# Questions on a Minibinder Interface: Reading a DUF370 Surface

## The starting pose

The target is a DUF370 domain-containing protein from Chloroflexota. The binder is an 89-residue minibinder. Every structure here is modelled, and every verdict on binding comes from a computed interface score, not from an experiment.

Target sequence: MSSELIHVGFDNYLTLDRVLAVASPASAPMKRMVQRAKEQHRAIDLTSGRRTKAVVVMQEEWVTLIAITPETFHSRVSSMKHAAAD

Starting binder sequence: SDEEEEEEEEEEEERNGLYFMFIFLKSDLDDVSIRDLKMLLKLLKDFLEDVEESPGSGSPEYRKMIRRLKKMIKELEEEIEEKEREENQ

Predicted complex (target, then binder):
Amino acid sequence: MSSELIHVGFDNYLTLDRVLAVASPASAPMKRMVQRAKEQHRAIDLTSGRRTKAVVVMQEEWVTLIAITPETFHSRVSSMKHAAAD
Amino acid sequence: SDEEEEEEEEEEEERNGLYFMFIFLKSDLDDVSIRDLKMLLKLLKDFLEDVEESPGSGSPEYRKMIRRLKKMIKELEEEIEEKEREENQ
Repeated sequence: MSSELIHVGFDNYLTLDRVLAVASPASAPMKRMVQRAKEQHRAIDLTSGRRTKAVVVMQEEWVTLIAITPETFHSRVSSMKHAAAD
Repeated sequence: SDEEEEEEEEEEEERNGLYFMFIFLKSDLDDVSIRDLKMLLKLLKDFLEDVEESPGSGSPEYRKMIRRLKKMIKELEEEIEEKEREENQ
């Protein structure tokens, strides 16, 4: 079994095996989830200091912050699933 | 200057939650634990409540978002119900 890696910008990569969803960081519920995750030491910052454009919701209340949009992340995930089928 | 002001307005709109995109990346929720499903359900219900109470909730764009959120919530509720039945057998 191999871990599939998604490029999330600025030479950062994220494995998909624990990913549940991706969302915009802008809503109040997402801001609360991110803040709670930071307080619990369950937030991973993969933005390289750039503006957070998406929050990746992961298993067990982990979140990962990335500097590409939810749509871009989803598109890359979809493309990787098609390539892996080959 | 003017360019800097435009960038601040765009960031403020994003921070104020005028745009929401929530995408499930699991095609099969069977592999997701009941605890994680309930976490996602609470998140979506909180977001739906915020959107429905928004001043713009009657707009076509907000109505489309509300319909999408309700569909996603229904899918999560159905999966949770199925998993709870399996645990009770």

In the starting pose, the binder lays a short strand beside the target's L20–A23 strand, with backbone H-bonds from binder M21, I23 and L25 to target S24, V22 and L20. Binder L25 sits among V19, A21, V22, F73 and H74 of the target. The binder's helix 2 runs over another patch: L43 packs on P29, M30 and M33, D46 forms a salt bridge with R32, and D36 H-bonds to the backbone of E60. On helix 1, E14 forms a salt bridge with R51.

Each trial below changes the parent sequence, meaning the best design so far. A replacement is carried forward only if the result is superior by the score.

## Helix 1, the first loop and the face of helix 2

What happens when helix 1 of the binder takes E to R at position 11?

The variant is level with the parent sequence, which stays in place. E11 only grazes the target's R51, and R11 finds no steady partner. A positive side chain has no charge attraction to offer R51, but there was probably little contact here to lose.

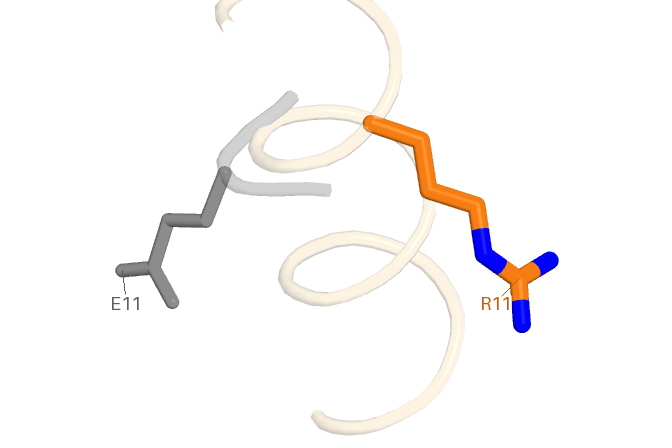
Close-up of E to R at position 11, old side chain gray and new one orange, with the old binder laid onto the new pose; target residues would be blue, but none is close enough to be drawn. Only one of the repeated predictions is pictured each time, with dashes for its possible hydrogen bonds; a bond that most other predictions lack is treated as absent in the text.

Suppose three replacements arrive together: M to F at position 21 in the loop, and D to N at positions 36 and 46 on helix 2. Does the design gain or lose?

It is inferior by the score, and the parent sequence stays. F21 still packs on P70 and E71 but loses the backbone H-bond with S24. N36 keeps its H-bond to the backbone of E60 but no longer packs on L20. N46 loses the salt bridge with R32, as a neutral side chain must. Binder R35 gains a salt bridge with E60, which evidently does not make up the difference. The trial cannot say which replacement costs most.

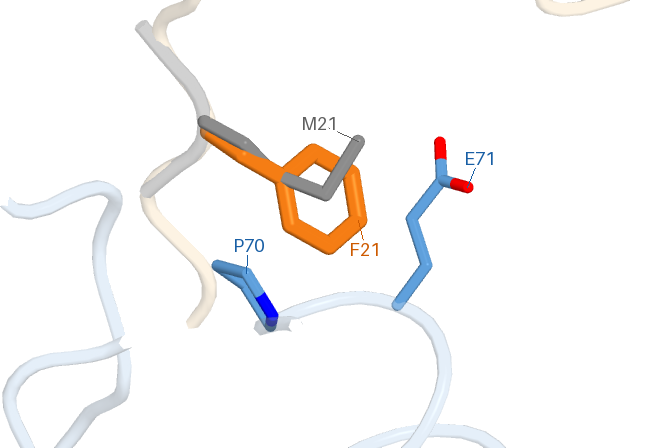
Close-up of M to F at position 21, with target residues P70 and E71 drawn.

Now try R to Y at position 15 on helix 1, Y to F at 19 in the loop, and L to Y at 40 on helix 2. How does the trio fare?

It too is inferior by the score, so nothing is carried forward. Y15 only brushes E71, and F19 loses the slight contact Y19 had with S24 and A26. Y40 packs on A21 instead of L20, and D36 also lets go of L20. The larger, more polar Y40 may suit this greasy spot less well than leucine, though the three changes are not separated.

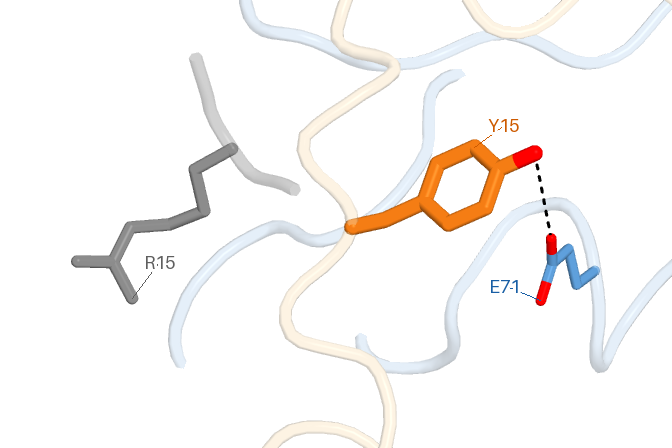
Close-up of R to Y at position 15, with the old binder laid onto the new pose and target residue E71 drawn.

What if E becomes P at position 14 on helix 1, M becomes I at 21, and F becomes W at 47 on helix 2?

The score barely distinguishes this variant from the parent sequence, which is retained. P14 cannot carry the charge that paired with R51, so that salt bridge goes. I21 keeps the backbone H-bond with S24 but drops the packing on P70 and E71. W47 packs on A23 and S27, where F47 packed on S27 and P29. Either these contacts matter little to the prediction, or losses and gains offset one another.

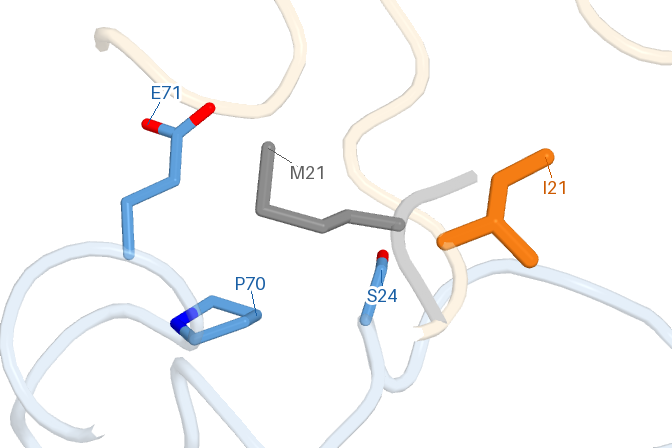
Close-up of M to I at position 21, with target residues S24, P70 and E71 drawn.

## Position 25 and the middle of helix 2

Can the interface take R to Y at position 15, L to F at 25, and D to Q at 36 all at once?

No: the variant is far inferior by the score, and the parent sequence stands. The modelled binder no longer settles in a dependable place, so its new contacts cannot be read. At stake were L25's packing on V19, A21, V22, F73 and H74, and D36's H-bond to the backbone of E60. A bulkier ring at 25 and a lost charge at 36 are both plausible causes, but neither is isolated.

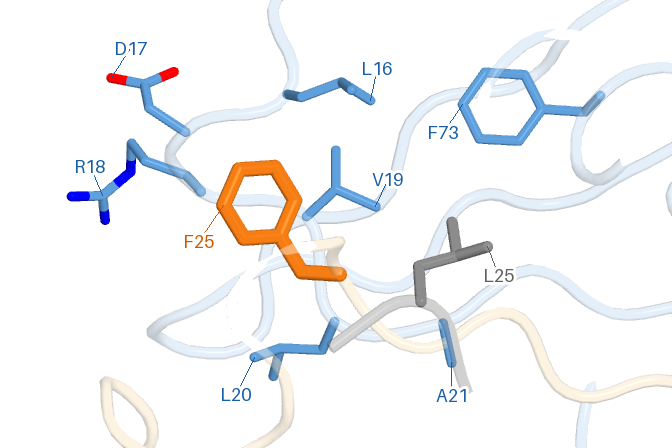
Close-up of L to F at position 25, with the variant laid onto the earlier design's pose and target residues L16, D17, R18, V19, L20, A21 and F73 drawn.

What does a single replacement, L to R at position 43 on helix 2, do?

It makes the design far inferior by the score, and it is not kept. L43 packs on P29, M30 and M33; with R43, the prediction loses any reliable placement of the binder. This replacement acts alone, so the drop belongs to it. The likely reason is that a charged side chain is a poor match for such a nonpolar patch.

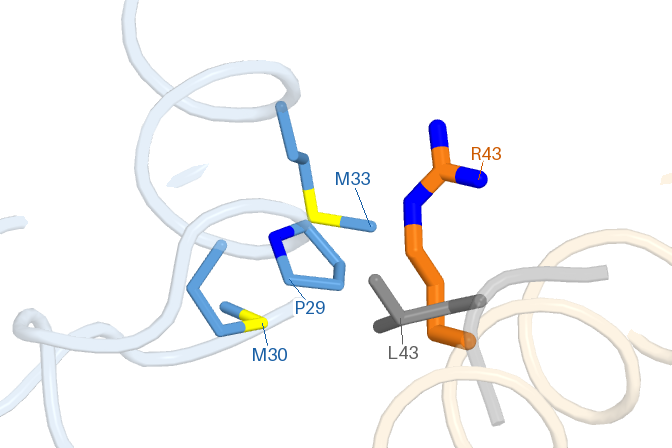
Close-up of L to R at position 43, with target residues P29, M30 and M33 drawn.

Next come Y to K at position 19, L to I at 25, and D to E at 50, near the end of helix 2. Do they help?

Yes, the trio is superior by the score and becomes the new parent sequence. K19 packs on A26, which Y19 hardly met. I25 keeps all of L25's contacts and adds V77. E50 gives up packing on P29 for an H-bond to the backbone of A28, perhaps because the longer acid reaches farther. Binder K26 also gains a backbone H-bond with L20. The credit is shared.

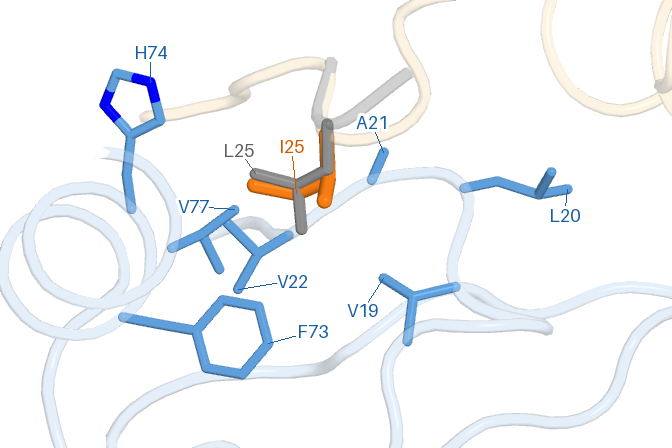
Close-up of L to I at position 25, with target residues V19, L20, A21, V22, F73, H74 and V77 drawn.

From this new parent, what follows from E to S at position 11, D to G at 36, and L to A at 43?

The result is far inferior by the score, and the parent sequence is unchanged. The pose shifts. G36 has no side chain to reach L20, Q59 or E60, and A43 only skims P29 and M33. K19 loses A26, while M39 trades M33 and V57 for E61. Small residues probably leave helix 2 with too little grip, though the loss is shared among the changes.

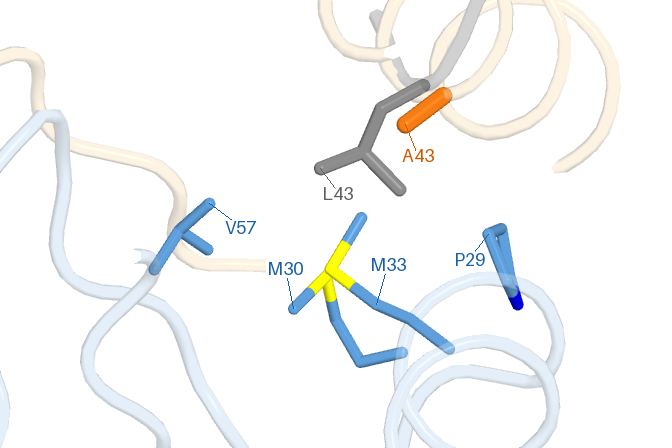
Close-up of L to A at position 43, with target residues P29, M30, M33 and V57 drawn.

## The loop edge and the strand

Would aromatic residues do better, with E to Y at position 11, K to W at 19, and D to F at 46?

They do not: the variant is inferior by the score and is set aside. Y11 finds no steady contact. W19 moves from A26 to S27. F46 packs on P29 and R32 but cannot form D46's salt bridge with R32, and I25 loses H74. The lost charge pairing may contribute, but the trio hides each part.

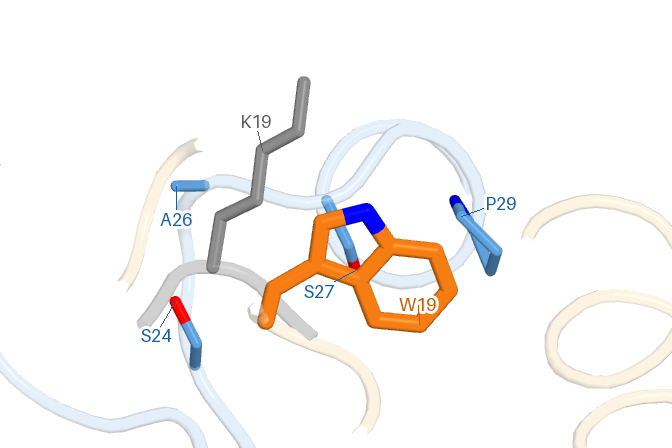
Close-up of K to W at position 19, with target residues S24, A26, S27 and P29 drawn.

How does the binder respond to E to Y at position 14, M to I at 21, and L to R at 40?

It becomes far inferior by the score, with no trustworthy pose, and the parent sequence remains. I21 was tolerated in an earlier group, so suspicion falls more on the others. L40 packs on L20, where a charged arginine would be an unlikely fit. That remains an inference, since R40 is not tested alone.

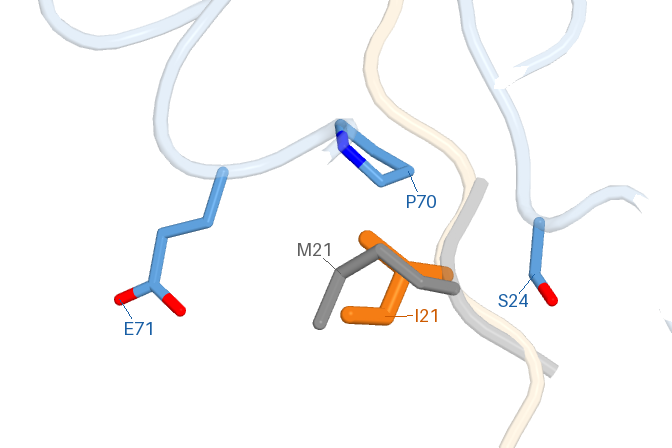
Close-up of M to I at position 21, with target residues S24, P70 and E71 drawn.

What if the strand takes I to T at position 23, while I becomes Y at 25 and L becomes F at 40?

This variant is far inferior by the score, and the parent sequence holds. T23 loses the backbone H-bond with V22 and only lightly meets its neighbors. Y25 still packs widely and H-bonds to H74. F40 moves from L20 to A21. The whole pose shifts, and M21 loses its backbone H-bond with S24. Smaller, more polar T23 may weaken the strand's packing, but it has company.

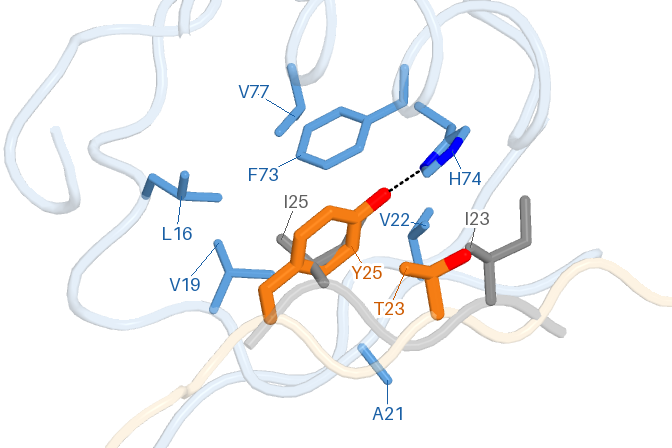
Close-up of I to Y at position 25 and I to T at position 23, with target residues L16, V19, A21, V22, F73, H74 and V77 drawn.

Is I to Y at position 25 harmful by itself?

It is inferior by the score, though not as severely as the group that contained it, and it is not adopted. Y25 keeps every packing partner of I25 and swaps the backbone H-bond to K81 for an H-bond to H74. Elsewhere, K26 loses its backbone H-bond with L20, and E50 loses A28. Perhaps the bulkier side chain fits only at the expense of its surroundings.

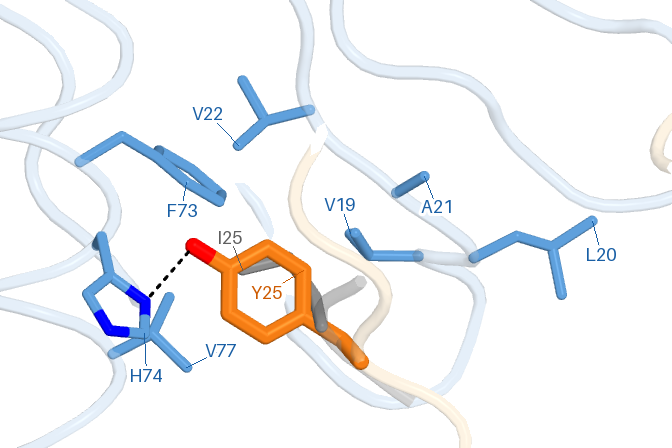
Close-up of I to Y at position 25, with target residues V19, L20, A21, V22, F73, H74 and V77 drawn.

Does the same replacement, I to Y, matter at position 23?

Here the score is essentially unchanged, so the parent sequence stays. Y23 keeps the backbone H-bond with V22 and the packing on V22, P70 and H74, and adds E71. Binder E9 gains a salt bridge with R51, while M21 loses P70 and F47 loses S27. This spot seems to have room for a large ring, with gains and losses roughly balanced.

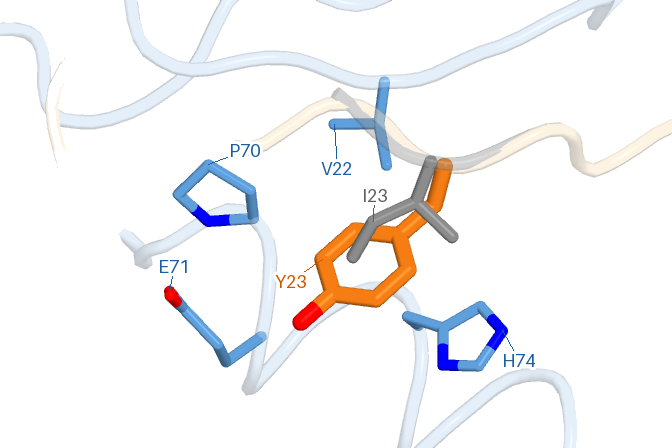
Close-up of I to Y at position 23, with target residues V22, P70, E71 and H74 drawn.

## Helix 1 again, and helix 2 from 40 to 47

Does the shorter acid, E to D at position 11, change the prediction?

Not noticeably; the two designs are on a par, and the parent sequence is kept. D11 packs on R51 and forms a salt bridge with it, whereas E11 only grazes K53. Opposite charges explain the contact, but not why it brings no gain.

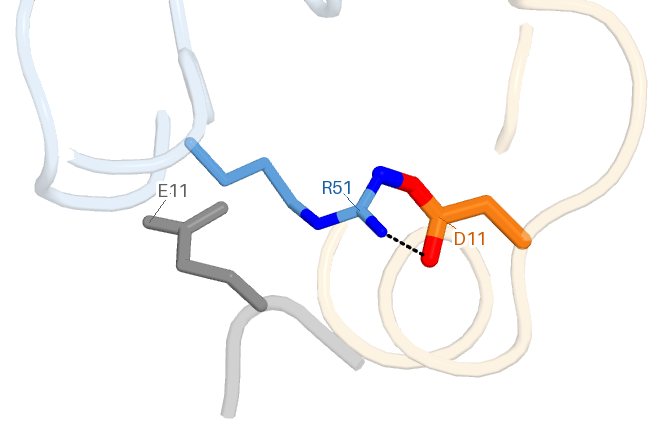
Close-up of E to D at position 11, with the old binder laid onto the new pose and target residue R51 drawn.

And E to W at the same position?

Again there is no real difference by the score, and the parent sequence stays. W11 makes no steady contact. Its size and aromaticity seem to count for little where the target is hardly within reach.

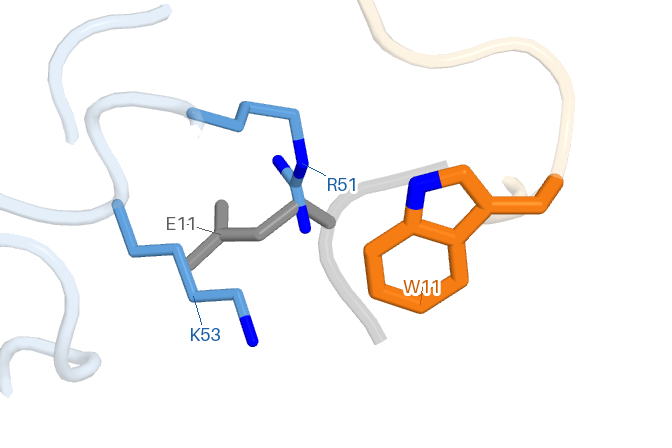
Close-up of E to W at position 11, with the old binder laid onto the new pose and target residues R51 and K53 drawn.

What becomes of the design with L to S at position 18 in the loop, L to W at 40, and D to Y at 46?

It is far inferior by the score, and the parent sequence survives. The binder's placement is too uncertain to read new contacts. Before the change, L18 only touched S24, L40 packed on L20, and D46 held R32 through a salt bridge. Y46 lacks the charge for that bridge, and W40 may be too bulky, but the trial cannot divide the loss.

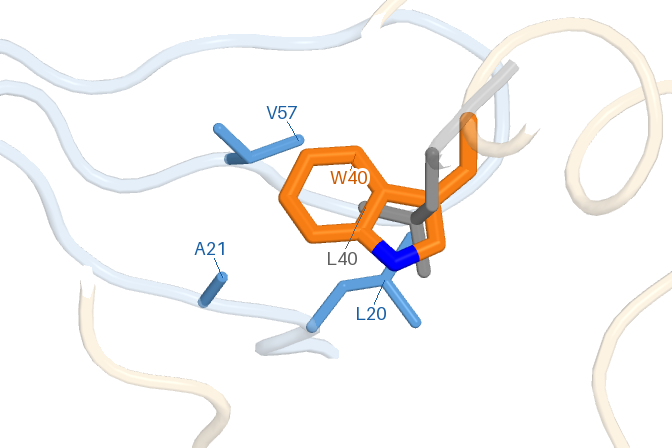
Close-up of L to W at position 40, with target residues L20, A21 and V57 drawn.

What does F to S at position 47 on helix 2 do alone?

The variant is superior by the score and becomes the parent sequence. That is surprising from the local contacts: F47 packs on S27, P29 and M30, while S47 only skims S27 and P29. Meanwhile, binder E9 and E10 both gain salt bridges with R51. These opposite charges may help, but the contacts do not show how a change at 47 brings them about.

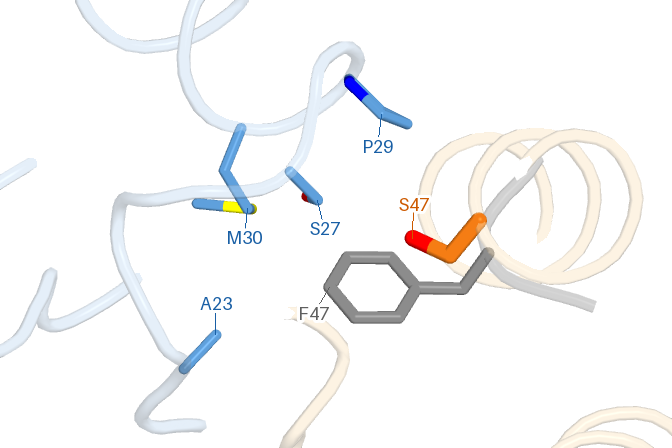
Close-up of F to S at position 47, with target residues A23, S27, P29 and M30 drawn.

This last parent is the overall best, far superior to the starting design by the score, with a confidently predicted interface. It carries K19, I25, S47 and E50.

Best binder sequence: SDEEEEEEEEEEEERNGLKFMFIFIKSDLDDVSIRDLKMLLKLLKDSLEEVEESPGSGSPEYRKMIRRLKKMIKELEEEIEEKEREENQ

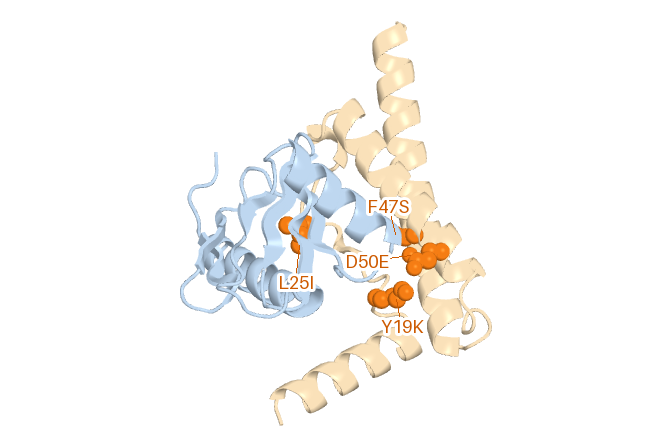
The whole final complex, with the target pale blue, the binder pale orange, and the side chains that differ from the start shown as orange spheres.

## What this target wants from a binder

The predictions favor a strand paired with the target's L20–S24 edge, and a compact aliphatic residue at 25 among V19, A21, V22, F73 and H74. Isoleucine belongs to a superior group; tyrosine alone is inferior. Position 23 tolerates isoleucine or tyrosine, while threonine appears only in a failing group.

On helix 2, keep leucine at 43 against P29, M30 and M33. Arginine there is clearly harmful, and alanine is suspect. Leucine at 40, facing L20, is also the safer choice: tyrosine, arginine, phenylalanine and tryptophan all appear in losing groups, though never alone. Aspartates at 36 and 46 deserve similar caution, since they serve the E60 backbone and R32, and every group replacing either one loses.

At 47, small, polar serine is favored over phenylalanine, so more packing is not always better. Lysine at 19 and glutamate at 50 come with a superior group, but their separate value is unknown. Acids at 9 and 10 can pair with R51, yet a salt bridge from position 11 brings no gain. Position 11 itself accepts very different side chains, so design effort is better spent elsewhere.